Engineer: The target is the regulatory protein PaiA from Staphylococcaceae.

Target sequence: MKIVKVTTDDIKELQTISFRTFDDTFREMNHPDNLKDYLNKAFTYDKLQRELEHPNSYFYFLYDNDKVVGYLKLNVGSAQTEDIASDSLEIERLYILKNYQNYGYGKKLMNFAINFAVDENKKSVWLGVWEKNKKAIEFYKRSGFKKVTEHKFQMGDETQTDIIMAHSLK

Starting minibinder: MNMIASKKVSELAEMFPFERIRSFYEEAGGDKERALELILQVMEELAEEYELAFEEYAYFMEKGHSIVEKVLNTFN

Predicted starting complex, target first:
Amino acid sequence: MKIVKVTTDDIKELQTISFRTFDDTFREMNHPDNLKDYLNKAFTYDKLQRELEHPNSYFYFLYDNDKVVGYLKLNVGSAQTEDIASDSLEIERLYILKNYQNYGYGKKLMNFAINFAVDENKKSVWLGVWEKNKKAIEFYKRSGFKKVTEHKFQMGDETQTDIIMAHSLK
Amino acid sequence: MNMIASKKVSELAEMFPFERIRSFYEEAGGDKERALELILQVMEELAEEYELAFEEYAYFMEKGHSIVEKVLNTFN
Repeated sequence: MKIVKVTTDDIKELQTISFRTFDDTFREMNHPDNLKDYLNKAFTYDKLQRELEHPNSYFYFLYDNDKVVGYLKLNVGSAQTEDIASDSLEIERLYILKNYQNYGYGKKLMNFAINFAVDENKKSVWLGVWEKNKKAIEFYKRSGFKKVTEHKFQMGDETQTDIIMAHSLK
Repeated sequence: MNMIASKKVSELAEMFPFERIRSFYEEAGGDKERALELILQVMEELAEEYELAFEEYAYFMEKGHSIVEKVLNTFN
């Protein structure tokens, strides 16, 4: 088992793991006929290449032997999706293929991200999570994260809530 | 799954308040399936215009579809 930095030479494998984790995540969606069109727009070679070339974004593969079984996207500075905390690391993506969940691989990726933040002298690590994703929230709590804020917005007659969680390093 | 609404997704979702969904329903002559089709088409066009990333698009379209359907089903 090893964690390896993703480069532009790896873009096809990044596209493959992204498609597979999407399928694992969204196979319960009621509109499978839109999936192909969505995949063609979301995971274009051009979009993934722009993400990989961003100087403040970092992608990592998790290997089980020679197979990519998960990936991580970390953001600092101007690559961050929100202005949550100064001198911080954002975990934007942390995904493990469904068949490789429950082997402790999520904890290994999380520990890698926390160590990355320590090595870069960051004061905290943060992430966003949907309030109803109780499994993920429990995993992040066990990893030392706690809720620091939330975002509420309306669609239709429903209020949606996303939770921002952070792990203080100092 | 670590999907959340980004700032882009939140702004787009807030373009579909209850009253706008009702307006689509009325324009469709009370045809819930036609209203849903029109709303999803507008949502897709906005997702492309705002250049939503993979996770943002999936969140917006799947959550939005569910919410819009639920609202439409309260009419009549």

Analyst: Every structure and outcome here is computed, with nothing measured in a lab.

Engineer: Is the variant with proline in place of the binder's Ile4 expected to keep, gain or lose binding?

Analyst: It is predicted to bind about as well, so the start remains the running best. Ile4, in the binder's opening loop, rests against target Gly128, whereas proline only grazes target Glu92 and Tyr95. Binder Ala5 takes over the Gly128 contact but loses its backbone hydrogen bond to target Asp162.

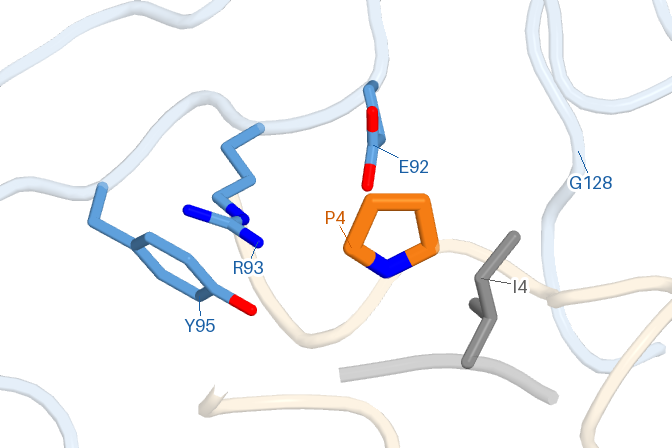
Proline (orange) in place of Ile4 (gray, overlaid from the old binder), with target Glu92, Tyr95 and Gly128 in blue. Each close-up shows one of several predicted models, with close polar atoms joined by dashes; the text goes by what most predictions agree on, which may be fewer bonds.

Engineer: Do alanine in place of Ile4, serine in place of Phe54 and aspartate in place of Glu55 make the binder stick better?

Analyst: Yes, predicted binding improves greatly, and this becomes the running best. Alanine fits against target Gly128, Val129 and Asp162. In the binder's fourth helix, Phe54 lies against target Phe22, Ala42 and Phe43; serine keeps Phe43 and hydrogen-bonds to target Glu51 and Arg93, suggesting that a small residue suits this partly polar spot. Aspartate retains the salt bridge to Arg93, though close to the target's acidic Glu51 and Glu92. No substitution can be credited alone.

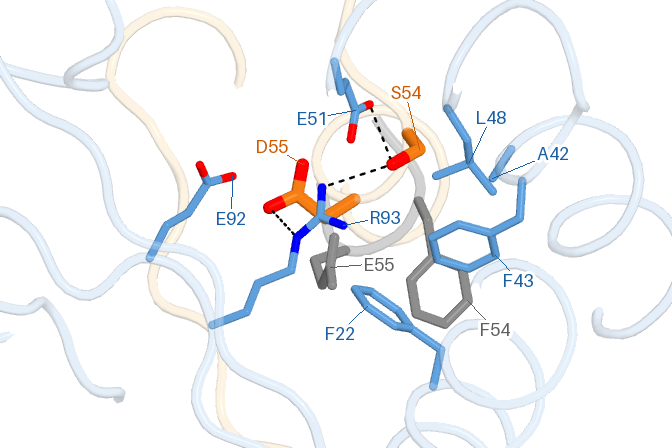
Serine in place of Phe54 and aspartate in place of Glu55, with target Phe43, Glu51 and Arg93.

Engineer: Describe binding with serine in place of Phe16, phenylalanine in place of Ala58 and tyrosine in place of Glu62.

Analyst: It is predicted to be far weaker than for the running best, which stays. Beforehand, binder Phe16 touches target Met155, Ala58 sits against target Phe22 and Phe43, and Glu62 meets target Phe26, Leu35 and Tyr38. A ring may not fit where alanine does, but the variant cannot be placed reliably, so its contacts offer no explanation.

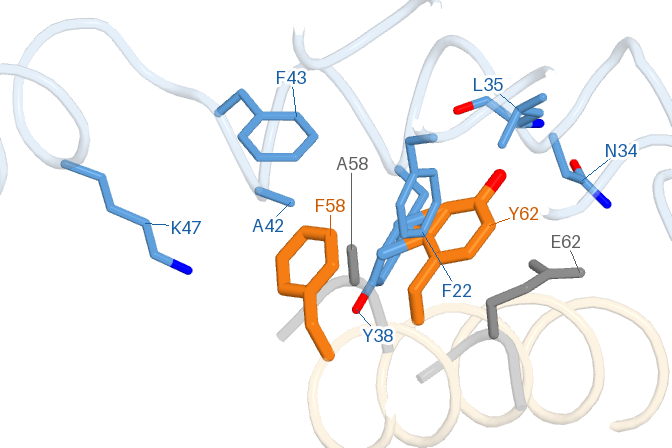
Tyrosine in place of Glu62 and phenylalanine in place of Ala58, with target Phe22, Leu35, Tyr38 and Phe43.

Engineer: What happens to binding with phenylalanine in place of Glu62?

Analyst: It is expected to rise sharply, making this the running best. The glutamate, on the fourth helix, holds a charge against target Phe26, Leu35 and Tyr38. Phenylalanine keeps those neighbours and adds target His31 and Pro32. This substitution acts alone, probably because a nonpolar ring covers that hydrophobic patch without the cost of burying a charge.

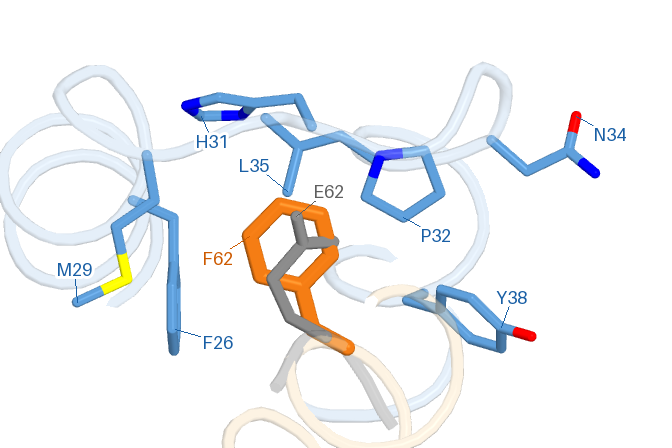
Phenylalanine in place of Glu62, with target Phe26, His31, Pro32, Leu35 and Tyr38.

Engineer: Should I prioritize valine in place of Phe16, arginine in place of Tyr59 and alanine in place of Ser66?

Analyst: No, modelled binding falls steeply. Valine loses the loop's backbone hydrogen bond to target Gly156 and hardly reaches target Met155. Binder Tyr59 lies against target Phe26 and Phe153 and hydrogen-bonds to target Gln160; arginine does neither, and its charge may suit those rings poorly. Binder position 66 is peripheral either way.

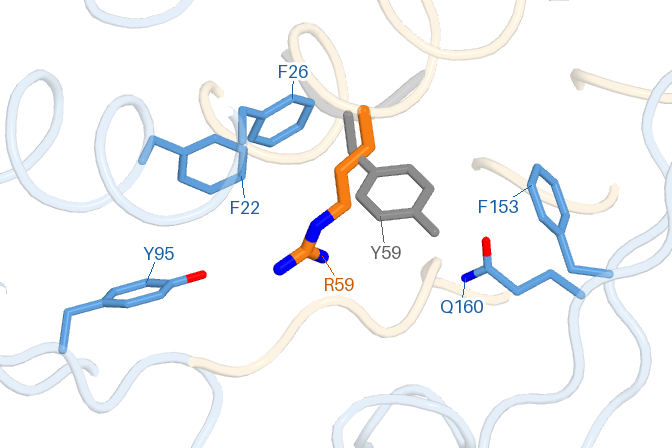
Arginine in place of Tyr59, with target Phe26, Phe153 and Gln160.

Engineer: Is it bad news to put arginine in place of Ser10, glutamate in place of Asp55 and glutamate in place of Tyr57?

Analyst: No, predicted binding improves, and all three enter the running best. On the first helix, serine only skims the target, while arginine reaches a salt bridge with target Glu82 and a hydrogen bond with target His151. The restored Glu55 keeps the bridge to target Arg93 and hydrogen-bonds to target Tyr95. Binder Glu57 trades tyrosine's contact with target Lys41 for a bridge to target Lys47. Better charge pairing plausibly explains the joint gain.

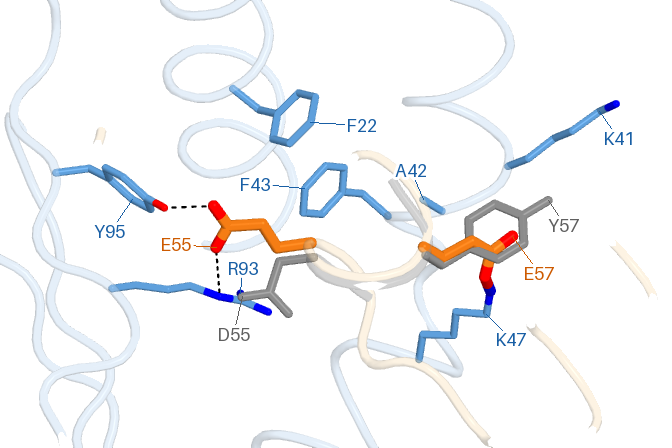
Glutamates in place of Asp55 and Tyr57, with target Lys47, Arg93 and Tyr95.

Engineer: Would lysine in place of Ala13, arginine in place of Glu44 and alanine in place of Ser54 keep, gain or lose binding?

Analyst: They are expected to roughly keep it, and the running best stands. Lysine touches target Phe153 and Met155, as Ala13 does. Arginine gives up the third helix's salt bridge to target Lys41. Binder Ala54 loses the side-chain hydrogen bond to target Glu51 but keeps the backbone one. Both lost interactions therefore look dispensable.

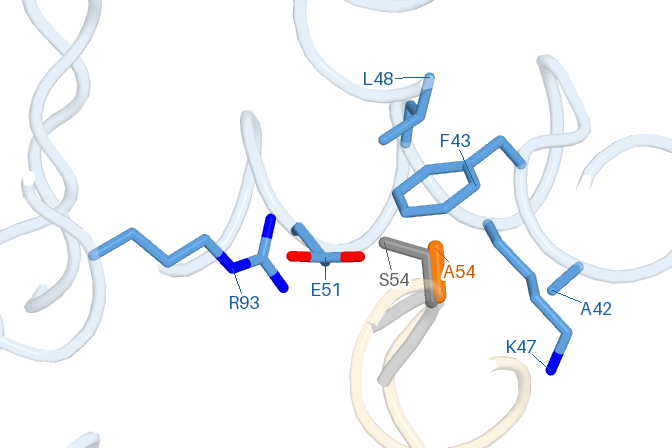
Alanine in place of Ser54, with target Phe43 and Glu51.

Engineer: Does the binder hold better with leucine in place of Lys7, isoleucine in place of Glu55 and tryptophan in place of Tyr59?

Analyst: No, computed binding is much worse. Leucine still touches target Glu82. Isoleucine keeps glutamate's neighbours but cannot form its salt bridge to target Arg93 or hydrogen bond to target Tyr95. Tryptophan gains target Phe153 and loses the hydrogen bond to target Gln160. Nonpolar contact seems a poor replacement for these polar links.

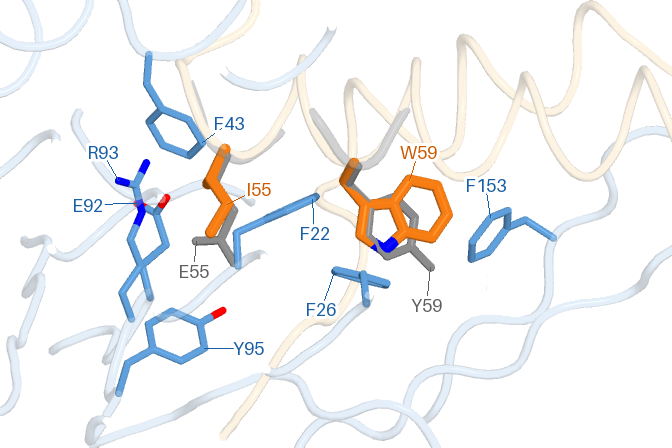
Isoleucine in place of Glu55 and tryptophan in place of Tyr59, with target Phe26, Arg93, Tyr95 and Phe153.

Engineer: How does the variant with phenylalanine in place of Met1, glutamine in place of Lys7 and leucine in place of Ala53 compare with the running best?

Analyst: It is predicted to bind far more weakly. Binder Met1 nestles among target Phe22, Thr25, Phe26 and Tyr95. Phenylalanine instead lies by target Leu94, Ile96, Ala136 and Phe139, and binder Asn2 loses hydrogen bonds, suggesting that the rigid ring displaces the loop. Glutamine scarcely reaches target Glu82, while leucine keeps alanine's contact with target Glu51.

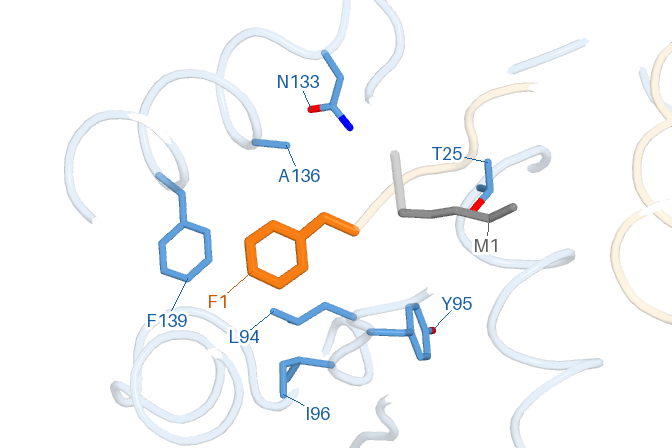
Phenylalanine in place of Met1, with target Leu94, Ile96, Ala136 and Phe139.

Engineer: Where does binding go with glycine in place of Ser54 and valines in place of Lys63 and Ile67?

Analyst: Far down, in the prediction. Glycine loses the hydrogen bonds to target Glu51 and may loosen the fourth helix. Binder Val63 cannot make lysine's salt bridge to target Glu158 or hydrogen bond to target Gln160. The shorter Val67 keeps target Met155 but loses target Phe153 and Glu158. Any of these could contribute.

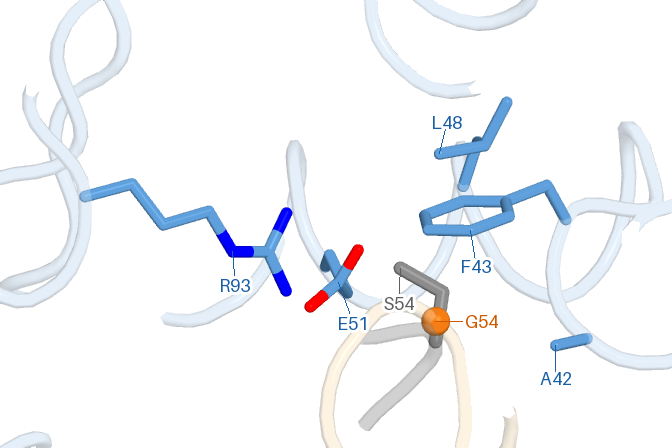
Glycine in place of Ser54, with target Ala42, Phe43 and Glu51.

Engineer: Is the variant with phenylalanine in place of Leu40, arginine in place of Phe62 and leucine in place of Val68 a priority?

Analyst: No, predicted binding falls. Binder Phe40 and Leu68 turn glancing contacts with target Tyr38 and Met155, respectively, into closer ones. Arginine, however, loses Tyr38 and puts a charge among target Phe26, Met29 and Leu35. That fits the patch's apparent preference for phenylalanine over glutamate, though arginine's effect is not isolated.

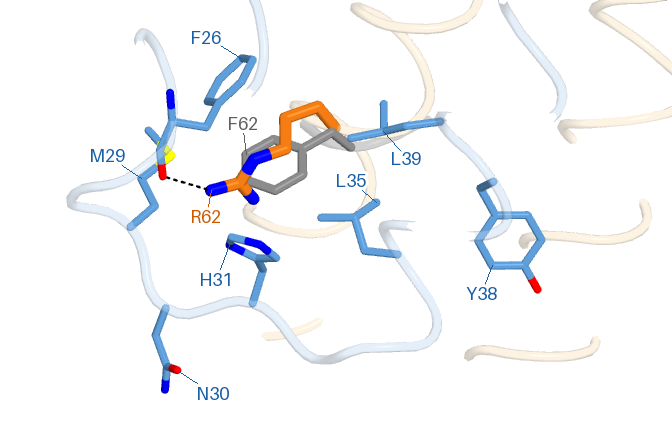
Arginine in place of Phe62, with target Phe26, Met29, Leu35 and Tyr38.

Engineer: Are glycine in place of Arg10, aspartate in place of Glu56 and leucine in place of Ile67 bad news?

Analyst: Yes, expected binding drops heavily. Glycine removes arginine's links to target Glu82 and His151 and may destabilize the first helix. Aspartate loses only a faint contact with target Thr81. Leucine exchanges target Met155 for Gln160, so side-chain shape may matter at binder position 67.

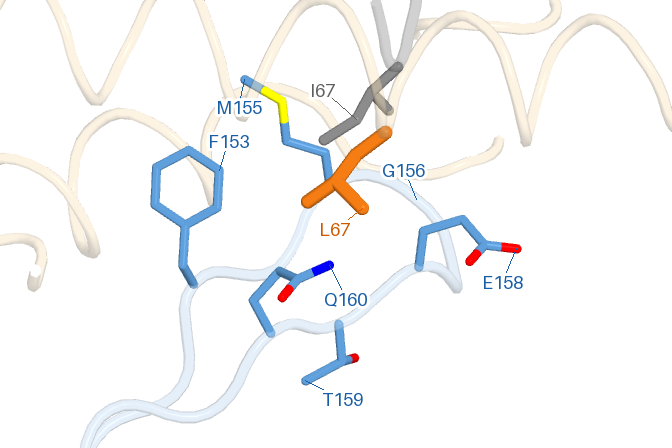
Leucine in place of Ile67, with target Phe153, Met155, Glu158 and Gln160.

Engineer: Is binding kept, gained or lost with tyrosine in place of Met1, methionine in place of Glu57 and glutamate in place of Gly64?

Analyst: A large loss is predicted. Tyrosine keeps target Tyr95 but, like phenylalanine, leaves target Phe22, Thr25 and Phe26. Methionine touches target Lys47 without glutamate's salt bridge, and binder position 64 still only brushes target Met155. A ring again appears ill suited to the binder's first position, though it shares the blame.

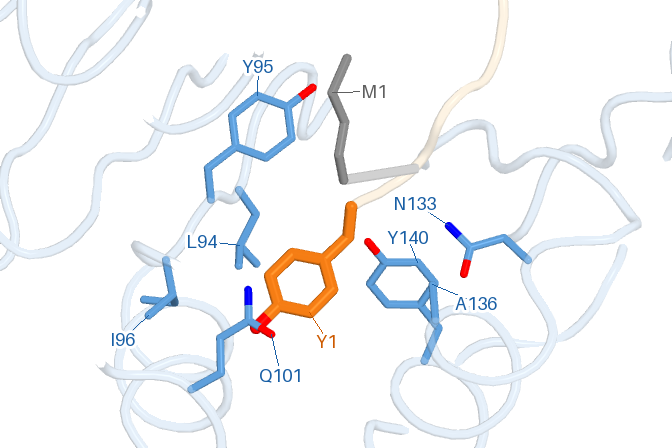
Tyrosine in place of Met1, with target Tyr95, Ile96 and Asn133.

Engineer: Does lysine in place of Ala4 make the binder stick better?

Analyst: No, modelled binding worsens. Alanine sits against target Gly128, Val129 and Asp162. Lysine gains a salt bridge to target Glu82 and a hydrogen bond to target Thr81, but leaves Val129, while binder Met1 loses target Phe22 and Phe26. Accommodating the long chain probably costs the loop more than the new bonds repay.

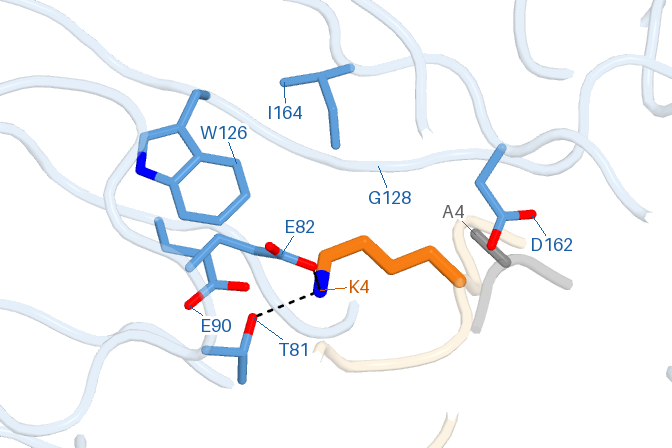
Lysine in place of Ala4, with target Thr81, Glu82, Gly128 and Asp162.

Engineer: Describe binding with glutamate in place of Asn2.

Analyst: It is predicted to roughly match the running best, which stays. Asn2, in the opening loop, hydrogen-bonds to target Gly128, Trp130, Asn133 and Tyr140, whereas glutamate makes only marginal contact. The contacts do not explain why that loss is tolerated.

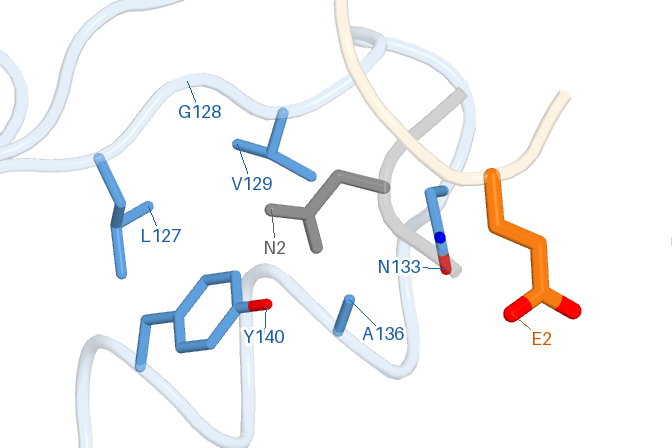
Glutamate in place of Asn2, with target Gly128, Asn133 and Tyr140.

Engineer: Which design is best overall?

Analyst: The one carrying Ala4, Arg10, Ser54, Glu57 and Phe62, with Glu55 restored. It is predicted to bind far better than the start, with a confidently modelled interface.

Final sequence: MNMAASKKVRELAEMFPFERIRSFYEEAGGDKERALELILQVMEELAEEYELASEEEAYFMFKGHSIVEKVLNTFN

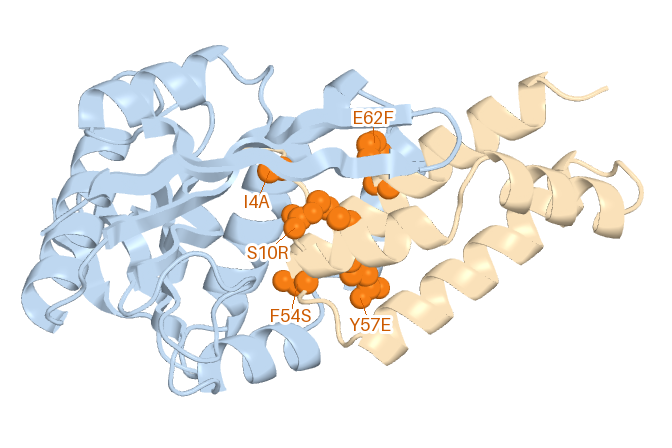
The final complex, with the target pale blue, the binder pale orange and side chains that differ from the start as orange spheres.

Engineer: What does this target want from a binder?

Analyst: The predictions most clearly favor phenylalanine at binder position 62, against target Phe26, Leu35 and Tyr38. Mostly from combined substitutions, they also favor flexible Met1, compact Ala4 and Ala58, and serine or alanine at 54. They favor matched charges: binder Arg10, Glu55, Glu57 and Lys63 opposite target Glu82, Arg93, Lys47 and Glu158, respectively. Binder Phe16 and Ile67 cover target Met155, while Tyr59 offers a ring to target Phe26 and a hydrogen bond to target Gln160.

They disfavor a charge at binder position 62 and lysine at 4. Less certainly, they argue against rings at 1, glycine at 10 or 54, smaller residues at 16 and a nonpolar residue at 55.